# Substitutions in a minibinder against a Eubacterium M48 family peptidase

The surface that this binder covers on its target, an M48 family peptidase from Eubacterium, is built mostly from strands and loops. It is rich in arginine, lysine and histidine, with serine, threonine and asparagine between them. The binder is a helical protein of 81 residues. All structures and outcomes described here are computed predictions, and none has been checked by experiment.

Target sequence: MKGTLKMSEYPIKIIKSKRKTMCLEIKHDGTLIVRVPFFMRNDDVLKFVNSKQDWINSHLSKIKNNQADLENNYLTKDEINNLISTASDYIPTRVSYFAKIMGVSYNRISIRTQKTRWGSCSNKGNLNFNALLMLTSKDIIDYVVIHELSHRIEMNHSPRFWSIVENVLPNYRVQRKWLKENGYKLISRIPR

Starting binder sequence: SLLEKARQTAEDFEALFKAVQDGTRFFEDLGVDEDTTDGLIHMVAYLEDLVEDGTEEEAAQAKEIIERLDAVFEEYQHYNQ

Modelled complex:
Amino acid sequence: MKGTLKMSEYPIKIIKSKRKTMCLEIKHDGTLIVRVPFFMRNDDVLKFVNSKQDWINSHLSKIKNNQADLENNYLTKDEINNLISTASDYIPTRVSYFAKIMGVSYNRISIRTQKTRWGSCSNKGNLNFNALLMLTSKDIIDYVVIHELSHRIEMNHSPRFWSIVENVLPNYRVQRKWLKENGYKLISRIPR
Amino acid sequence: SLLEKARQTAEDFEALFKAVQDGTRFFEDLGVDEDTTDGLIHMVAYLEDLVEDGTEEEAAQAKEIIERLDAVFEEYQHYNQ
């Protein structure tokens, strides 16, 4: 079964798959997806969706409210410029400090405001750092700096790469976890 | 070339993401994880070098590919959050 099933004001996509149970998912754009086993009858899908109508309406309202909250939480141009200025003063000092400790070289440092990453290191040793790191703690900044400098020794995220990071920052897993759990909330403050 | 590989990677992820949106793939079936995301960030670092140091054509293509990858990753982050 595929296509849109119209039970309410909004379309519902029904996707047949190898799953053993029915699953209801609401996408970020508010599209409702019902994932069902291949053998599931349309009547059973409708009954399941109808039984979840209150849950659906509650979550659609939360998505709309969260979108408005995100737009209200954007950084202003002046705030972004201040973060860039502050990062340009601070981050190079940490890069220099850890590069000396790690015995590695680098070429240039660029401060950026990209939405997808906290830092990067090219094969040429060109380092890039997100200005929004200045919204985090010094420990988080140091973790990202050490992470990118470790690419001067090991390009892949192999077990050897992580051992290089751990040798410099034994508790790096704390900072890595914090960024995984909280980083999107910060980066999403960059306007579209 | 590396530039052509990067473009193909962007197109492959766009196609996979579209398949999730069209309902023909599960999101978890894309195989995108932290190691994959980190590898793609390394590819973007190469593209950023081309923006600054490459020929005019290379820089223009690199900018386009970065924008495509950023769009895909922004959508992926929304699906995972």

Helix 2 of the binder supplies most of the starting interface. Its E34, E48, D49, E52 and D53 form salt bridges with the target's arginines R108, R112, R117 and R176, while its I41 and A45 lie against target S120 and S122. Helix 3 meets target T116, R117, K27 and H28. Each mutant is made from, and compared with, the current lead, which is the best design up to that point and initially the starting binder.

## F73L

What happens when F73, in binder helix 3, becomes leucine?

The modelled interface improves. Leucine rests against target T116, just as phenylalanine does, and elsewhere binder V44 loses its contact with target R117. A smaller hydrophobic side chain may fit more comfortably beside this target loop, although the contacts alone do not explain the gain. The F73L mutant becomes the current lead.

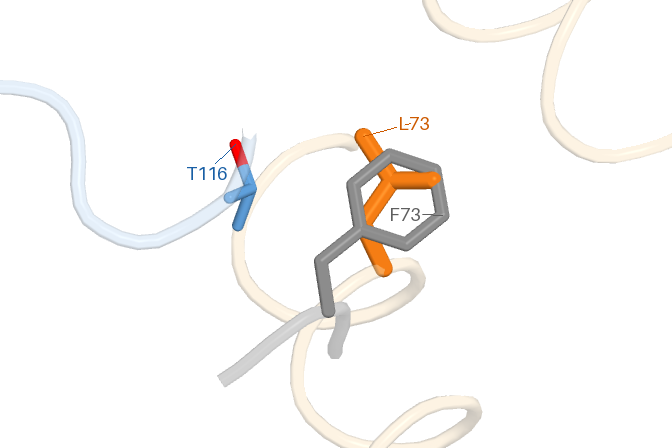
F73L beside target T116, with the old side chain in gray, the new one in orange and the target in blue. Throughout, dashed lines are the polar contacts of just the one model drawn; the discussion ignores those that don't recur across predictions.

## A45V

How does the binder fare with valine in place of A45 in helix 2?

Predicted affinity decreases. Alanine sits against target S122, whereas the valine mutant cannot be placed reliably on the target, so its contacts are unknown. Valine is bulkier and less suited to a helix, and either property could disturb a close approach to the target strand. The lead keeps A45.

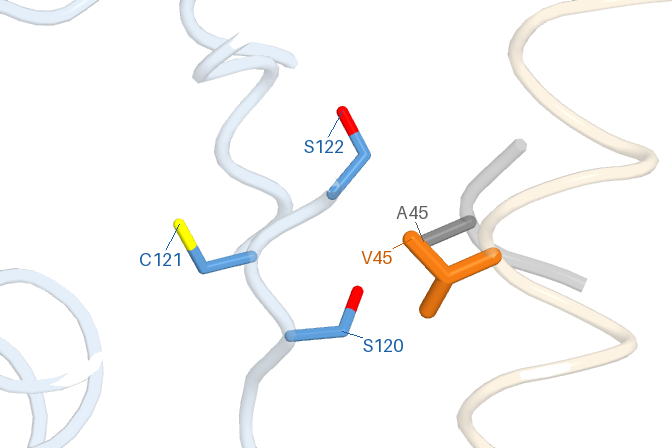
A45V with target S120, C121 and S122.

## L73Q

What follows from replacing the lead's L73 with glutamine?

The modelled interface deteriorates. Leucine lies against target T116, but no dependable binding arrangement emerges with glutamine. The two side chains are broadly similar in size, which suggests that a nonpolar surface suits this spot, perhaps because threonine offers a methyl group to lean on. L73 stays.

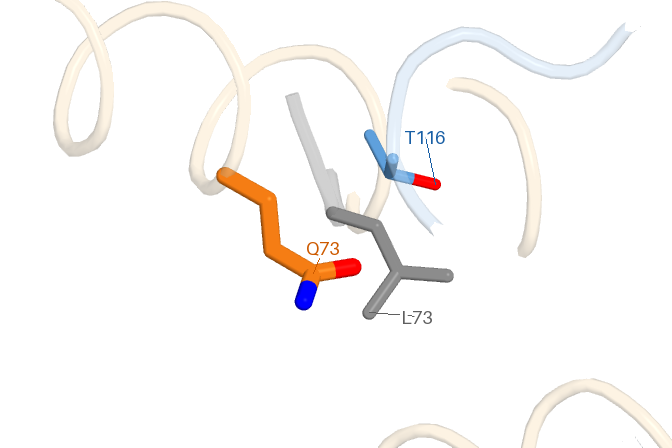
L73Q next to target T116.

## Y79W

What is the effect of tryptophan instead of Y79 near the end of binder helix 3?

Predicted affinity is essentially unchanged. In the current lead the tyrosine touches target I15, while the larger tryptophan meets target K27. Elsewhere, binder Y46 gains contact with target S122 and M155, and binder H42 loses contact with that methionine. These exchanges appear to balance, and the substitution is not carried forward.

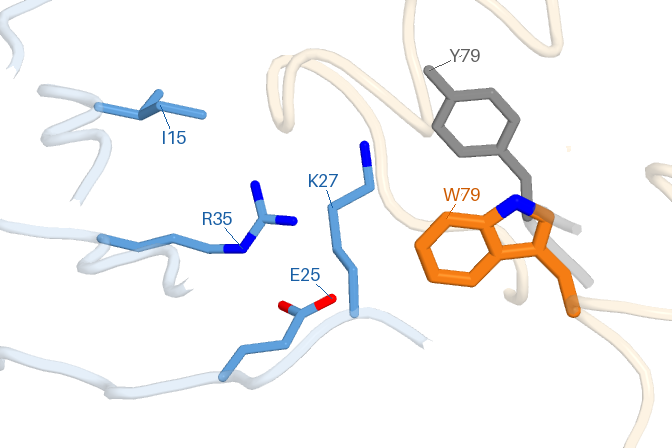
Y79W among target I15, E25, K27 and R35.

## A45Q

What does glutamine do in place of binder A45?

The modelled interface deteriorates sharply. Where alanine nestles against target S122, glutamine leaves the binder without a trustworthy placement. Glutamine is generally comfortable in helices, so crowding is the simpler inference from this mutant and A45V together: both a nonpolar and a polar enlargement fare worse than a methyl group. Alanine remains.

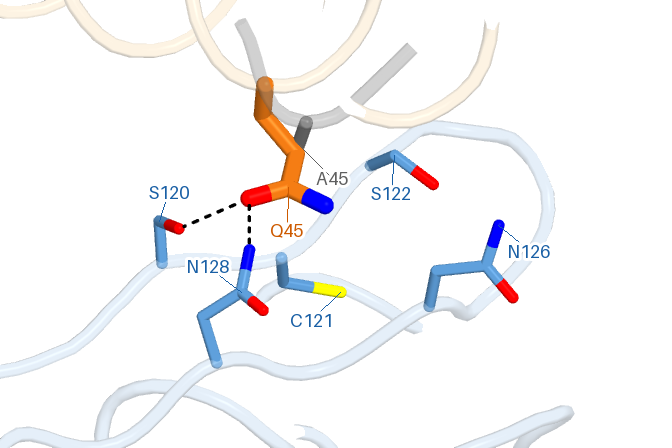
A45Q with target S120, C121, S122, N126 and N128.

## Y46D

How does the design respond when Y46, in binder helix 2, becomes aspartate?

Predicted affinity increases greatly. Tyrosine has no consistent partner on the target, whereas aspartate lies against target N123 and hydrogen bonds to both its backbone and its side chain. A short carboxylate is a good hydrogen bond acceptor, and its charge probably also suits this basic surface. Farther away, binder E28 gains contact with target S17, and binder H78 with target K13. The current lead is now Y46D+F73L.

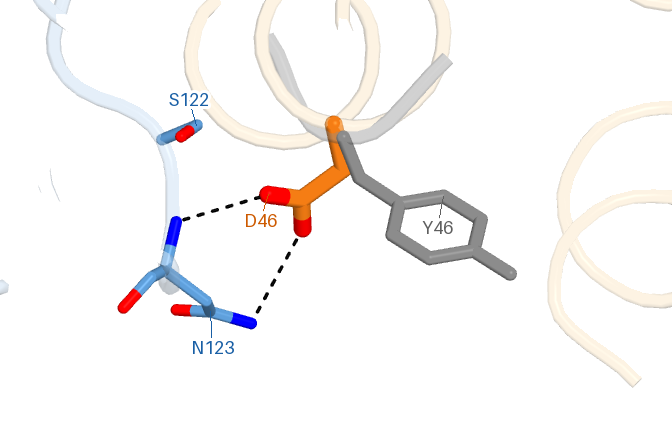
Y46D beside target S122 and N123.

## F26A

What comes of changing F26, in the loop after binder helix 1, to alanine?

The modelled interface improves. Before the substitution, phenylalanine leans on target K16 and F38; afterwards, alanine meets target R35, and binder H78 loses its contact with target K13. Removing the ring may let the loop settle more favorably against the target, though the contacts do not establish a cause. F26A+Y46D+F73L takes over as the current lead.

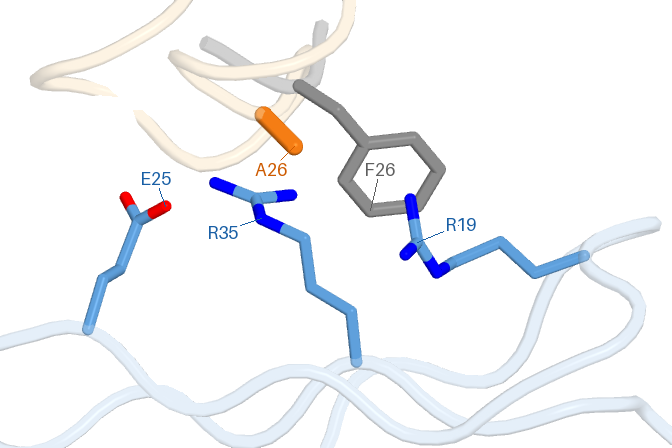
F26A with target R19, E25 and R35, the old binder overlaid on the new pose.

## I41F

What if I41, in binder helix 2, is exchanged for phenylalanine?

The modelled interface is about as good as before. Isoleucine touches target R117 and S120, and the ring retains only R117. Meanwhile, hydrogen bonds appear from binder D35 to target H157 and from binder D38 to target H151, and binder V44 regains contact with target R117. The added contacts bring no net predicted benefit, so the lead keeps I41.

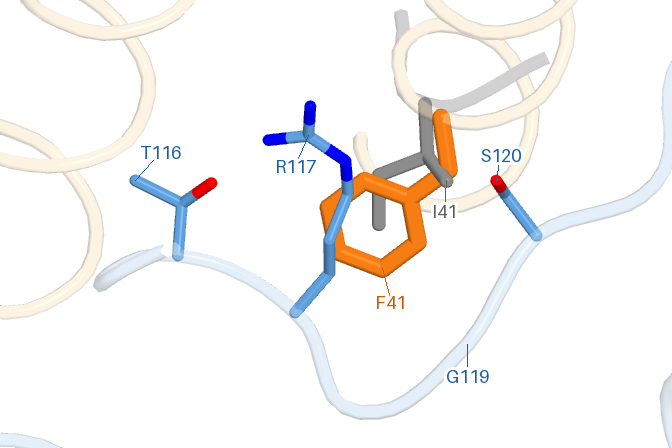
I41F among target T116, R117, G119 and S120.

## E75D

How does aspartate compare with E75 in binder helix 3?

Predicted affinity holds roughly steady. Glutamate rests against target H28 and hydrogen bonds to it, while the shorter aspartate makes no lasting contact with the target. That interaction therefore seems to contribute little, as is common for polar contacts that compete with water. The lead is unchanged.

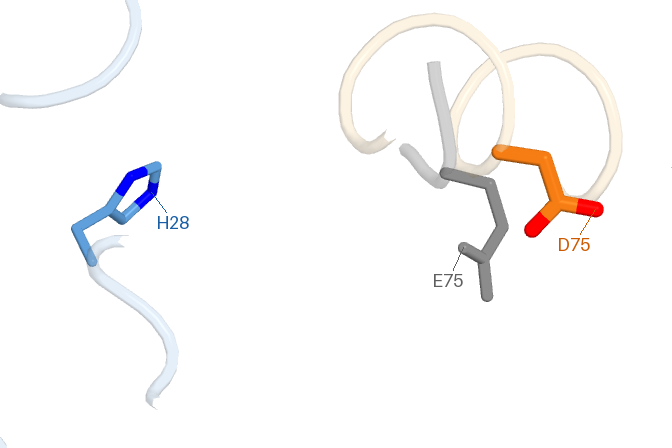
E75D near target H28.

## E74Q

What results when the binder's neighboring E74 becomes glutamine?

There is no appreciable change in the modelled interface. Both side chains lie against target T116. Glutamine preserves the shape of glutamate without its charge, so this contact apparently does not depend on an acid. E74 is retained.

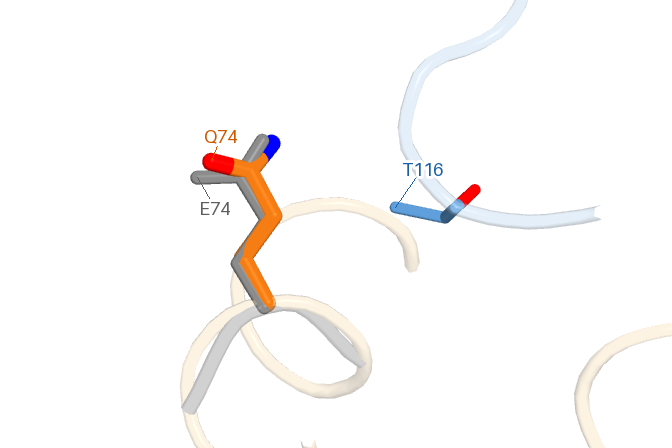
E74Q beside target T116, the old binder overlaid on the new pose.

## D22H

What does histidine bring in place of D22 in binder helix 1?

Predicted affinity stays about the same. Aspartate only grazes target K2, and histidine finds no regular partner. The binder shifts on the target, and its Q81 comes to touch target Y184, without evident advantage. The substitution is set aside.

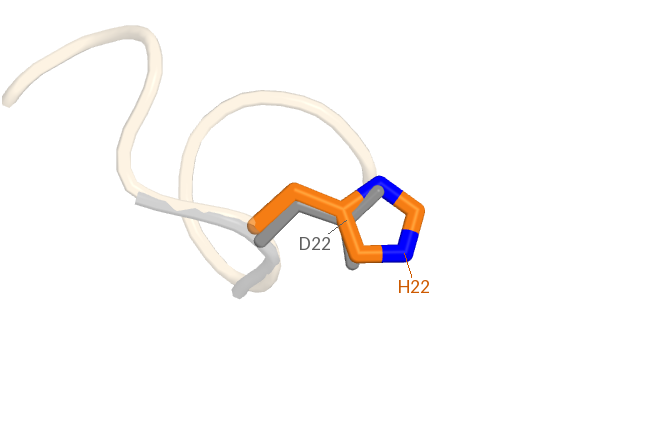
D22H, with no target residue near enough to be drawn.

## D22R

What happens if binder D22 becomes arginine instead?

Again, predicted affinity hardly moves. The glancing contact with target K2 disappears, and arginine forms no stable replacement. Since aspartate, histidine and arginine perform alike, this position probably lies too far toward the edge of the interface for its charge to matter. The lead keeps D22.

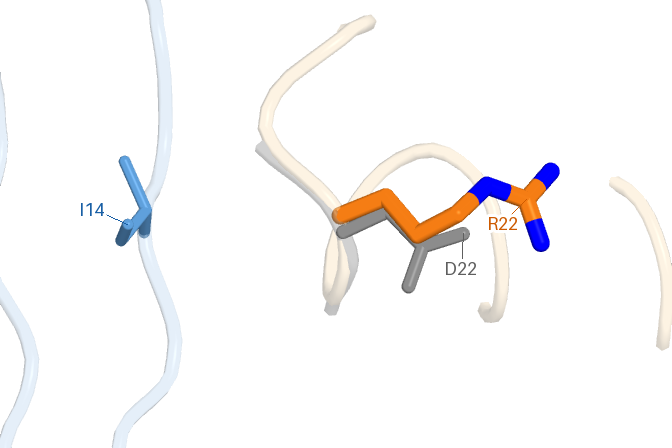
D22R with target I14, the old binder overlaid on the new pose.

## Q21A

How does alanine perform in place of Q21 in binder helix 1?

The modelled interface neither improves nor deteriorates noticeably. In the current lead, Q21 makes a backbone hydrogen bond to target K27, while alanine has no persistent target contact. Both that bond and the glutamine side chain appear dispensable, but with nothing gained, Q21 stays.

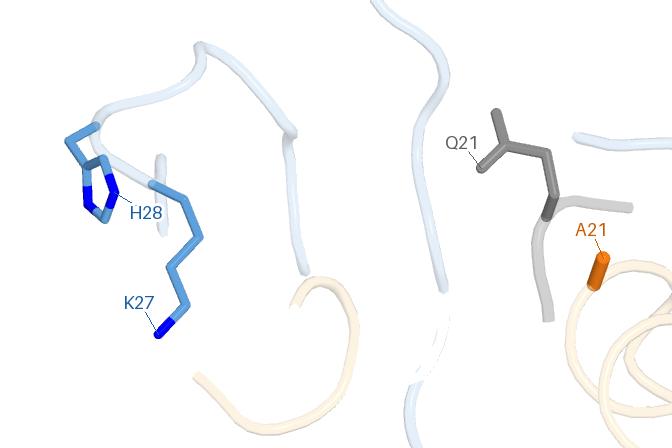
Q21A near target K27 and H28.

## D49L

What is the consequence of putting leucine at D49 in binder helix 2?

Predicted affinity decreases steeply. Aspartate forms a salt bridge with target R108 and hydrogen bonds to target S122 and N126. Leucine touches target K124 and N126 but can make none of those bonds. Binder E52 also trades its contact with target R108 for a salt bridge to target R112, and binder D70 loses its hydrogen bond to target T116. The likely cost is a broken polar network with a hydrophobic group in its midst. D49 remains in the lead.

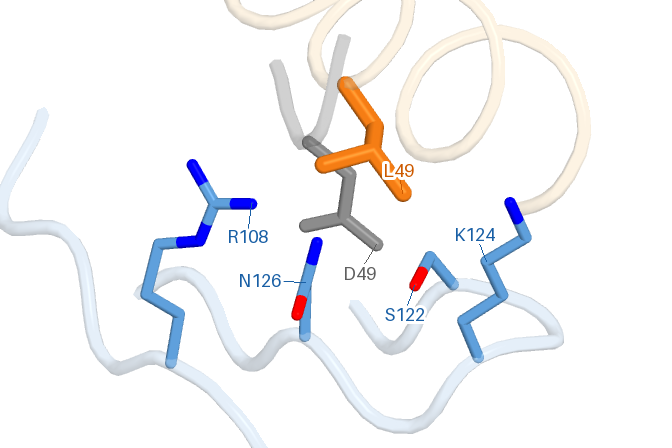
D49L among target R108, S122, K124 and N126.

## D49A

What about alanine in place of binder D49?

The modelled interface deteriorates. Alanine merely brushes target R108 and N126, and the aspartate's salt bridge and hydrogen bonds are gone. As with leucine, binder E52 gains a salt bridge to target R112 and binder D70 loses its hydrogen bond to target T116. The penalty is smaller than for D49L, suggesting that losing the carboxylate is costly in itself and that nonpolar bulk adds to the cost. The lead keeps its aspartate.

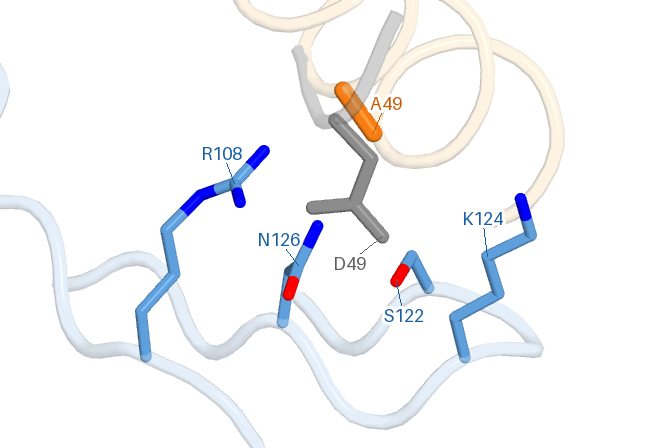
D49A with target R108, S122, K124 and N126.

## E48D

What changes when E48, in binder helix 2, is shortened to aspartate?

Predicted affinity remains much the same. Glutamate forms salt bridges with target R112 and R117 and hydrogen bonds to target Q114 and N128. Aspartate keeps only the bridge to R112, but binder E52 gains its own bridge to that arginine, which may compensate. The substitution is not adopted.

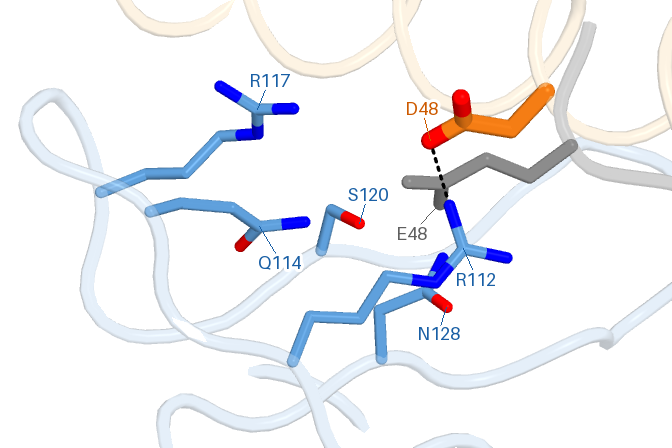
E48D among target R112, Q114, R117, S120 and N128.

## F26A+Y46D+F73L

The best design of the series carries F26A+Y46D+F73L. Its interface is modelled with confidence, and its predicted affinity is far higher than that of the starting binder.

Final binder sequence: SLLEKARQTAEDFEALFKAVQDGTRAFEDLGVDEDTTDGLIHMVADLEDLVEDGTEEEAAQAKEIIERLDAVLEEYQHYNQ

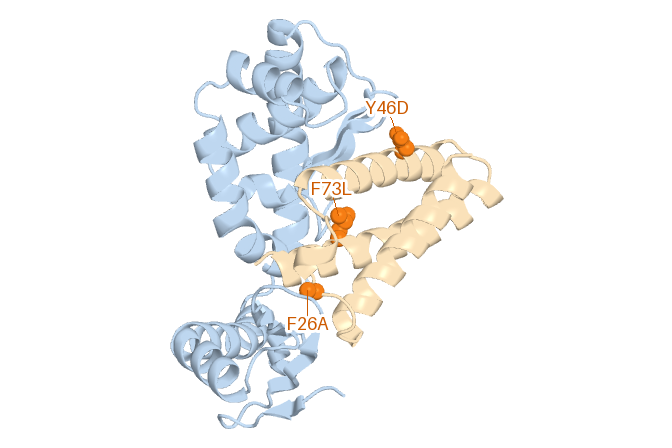
The final complex, with the target in pale blue, the binder in pale orange and the side chains that differ from the start as orange spheres.

The predictions favor a binder whose helix 2 presents acidic side chains to the target's basic and polar groups. The clearest cases are binder D46, which engages target N123, and binder D49, which links target R108, S122 and N126. Either acid serves at binder position 48, facing target R112. Beside these, alanine is preferred at position 45 against target S122. Away from this helix, the models favor leucine over phenylalanine or glutamine at binder position 73, and alanine over phenylalanine at position 26.

Binder E28, D29, E34, D53 and D70 also form salt bridges in the final model, but no mutant tests their importance. The substitutions tried at binder positions 21, 22, 41, 74, 75 and 79 make little predicted difference, even where contacts change. What the predictions disfavor is a larger side chain at position 45, glutamine at position 73 and a nonpolar replacement for D49, especially a bulky one.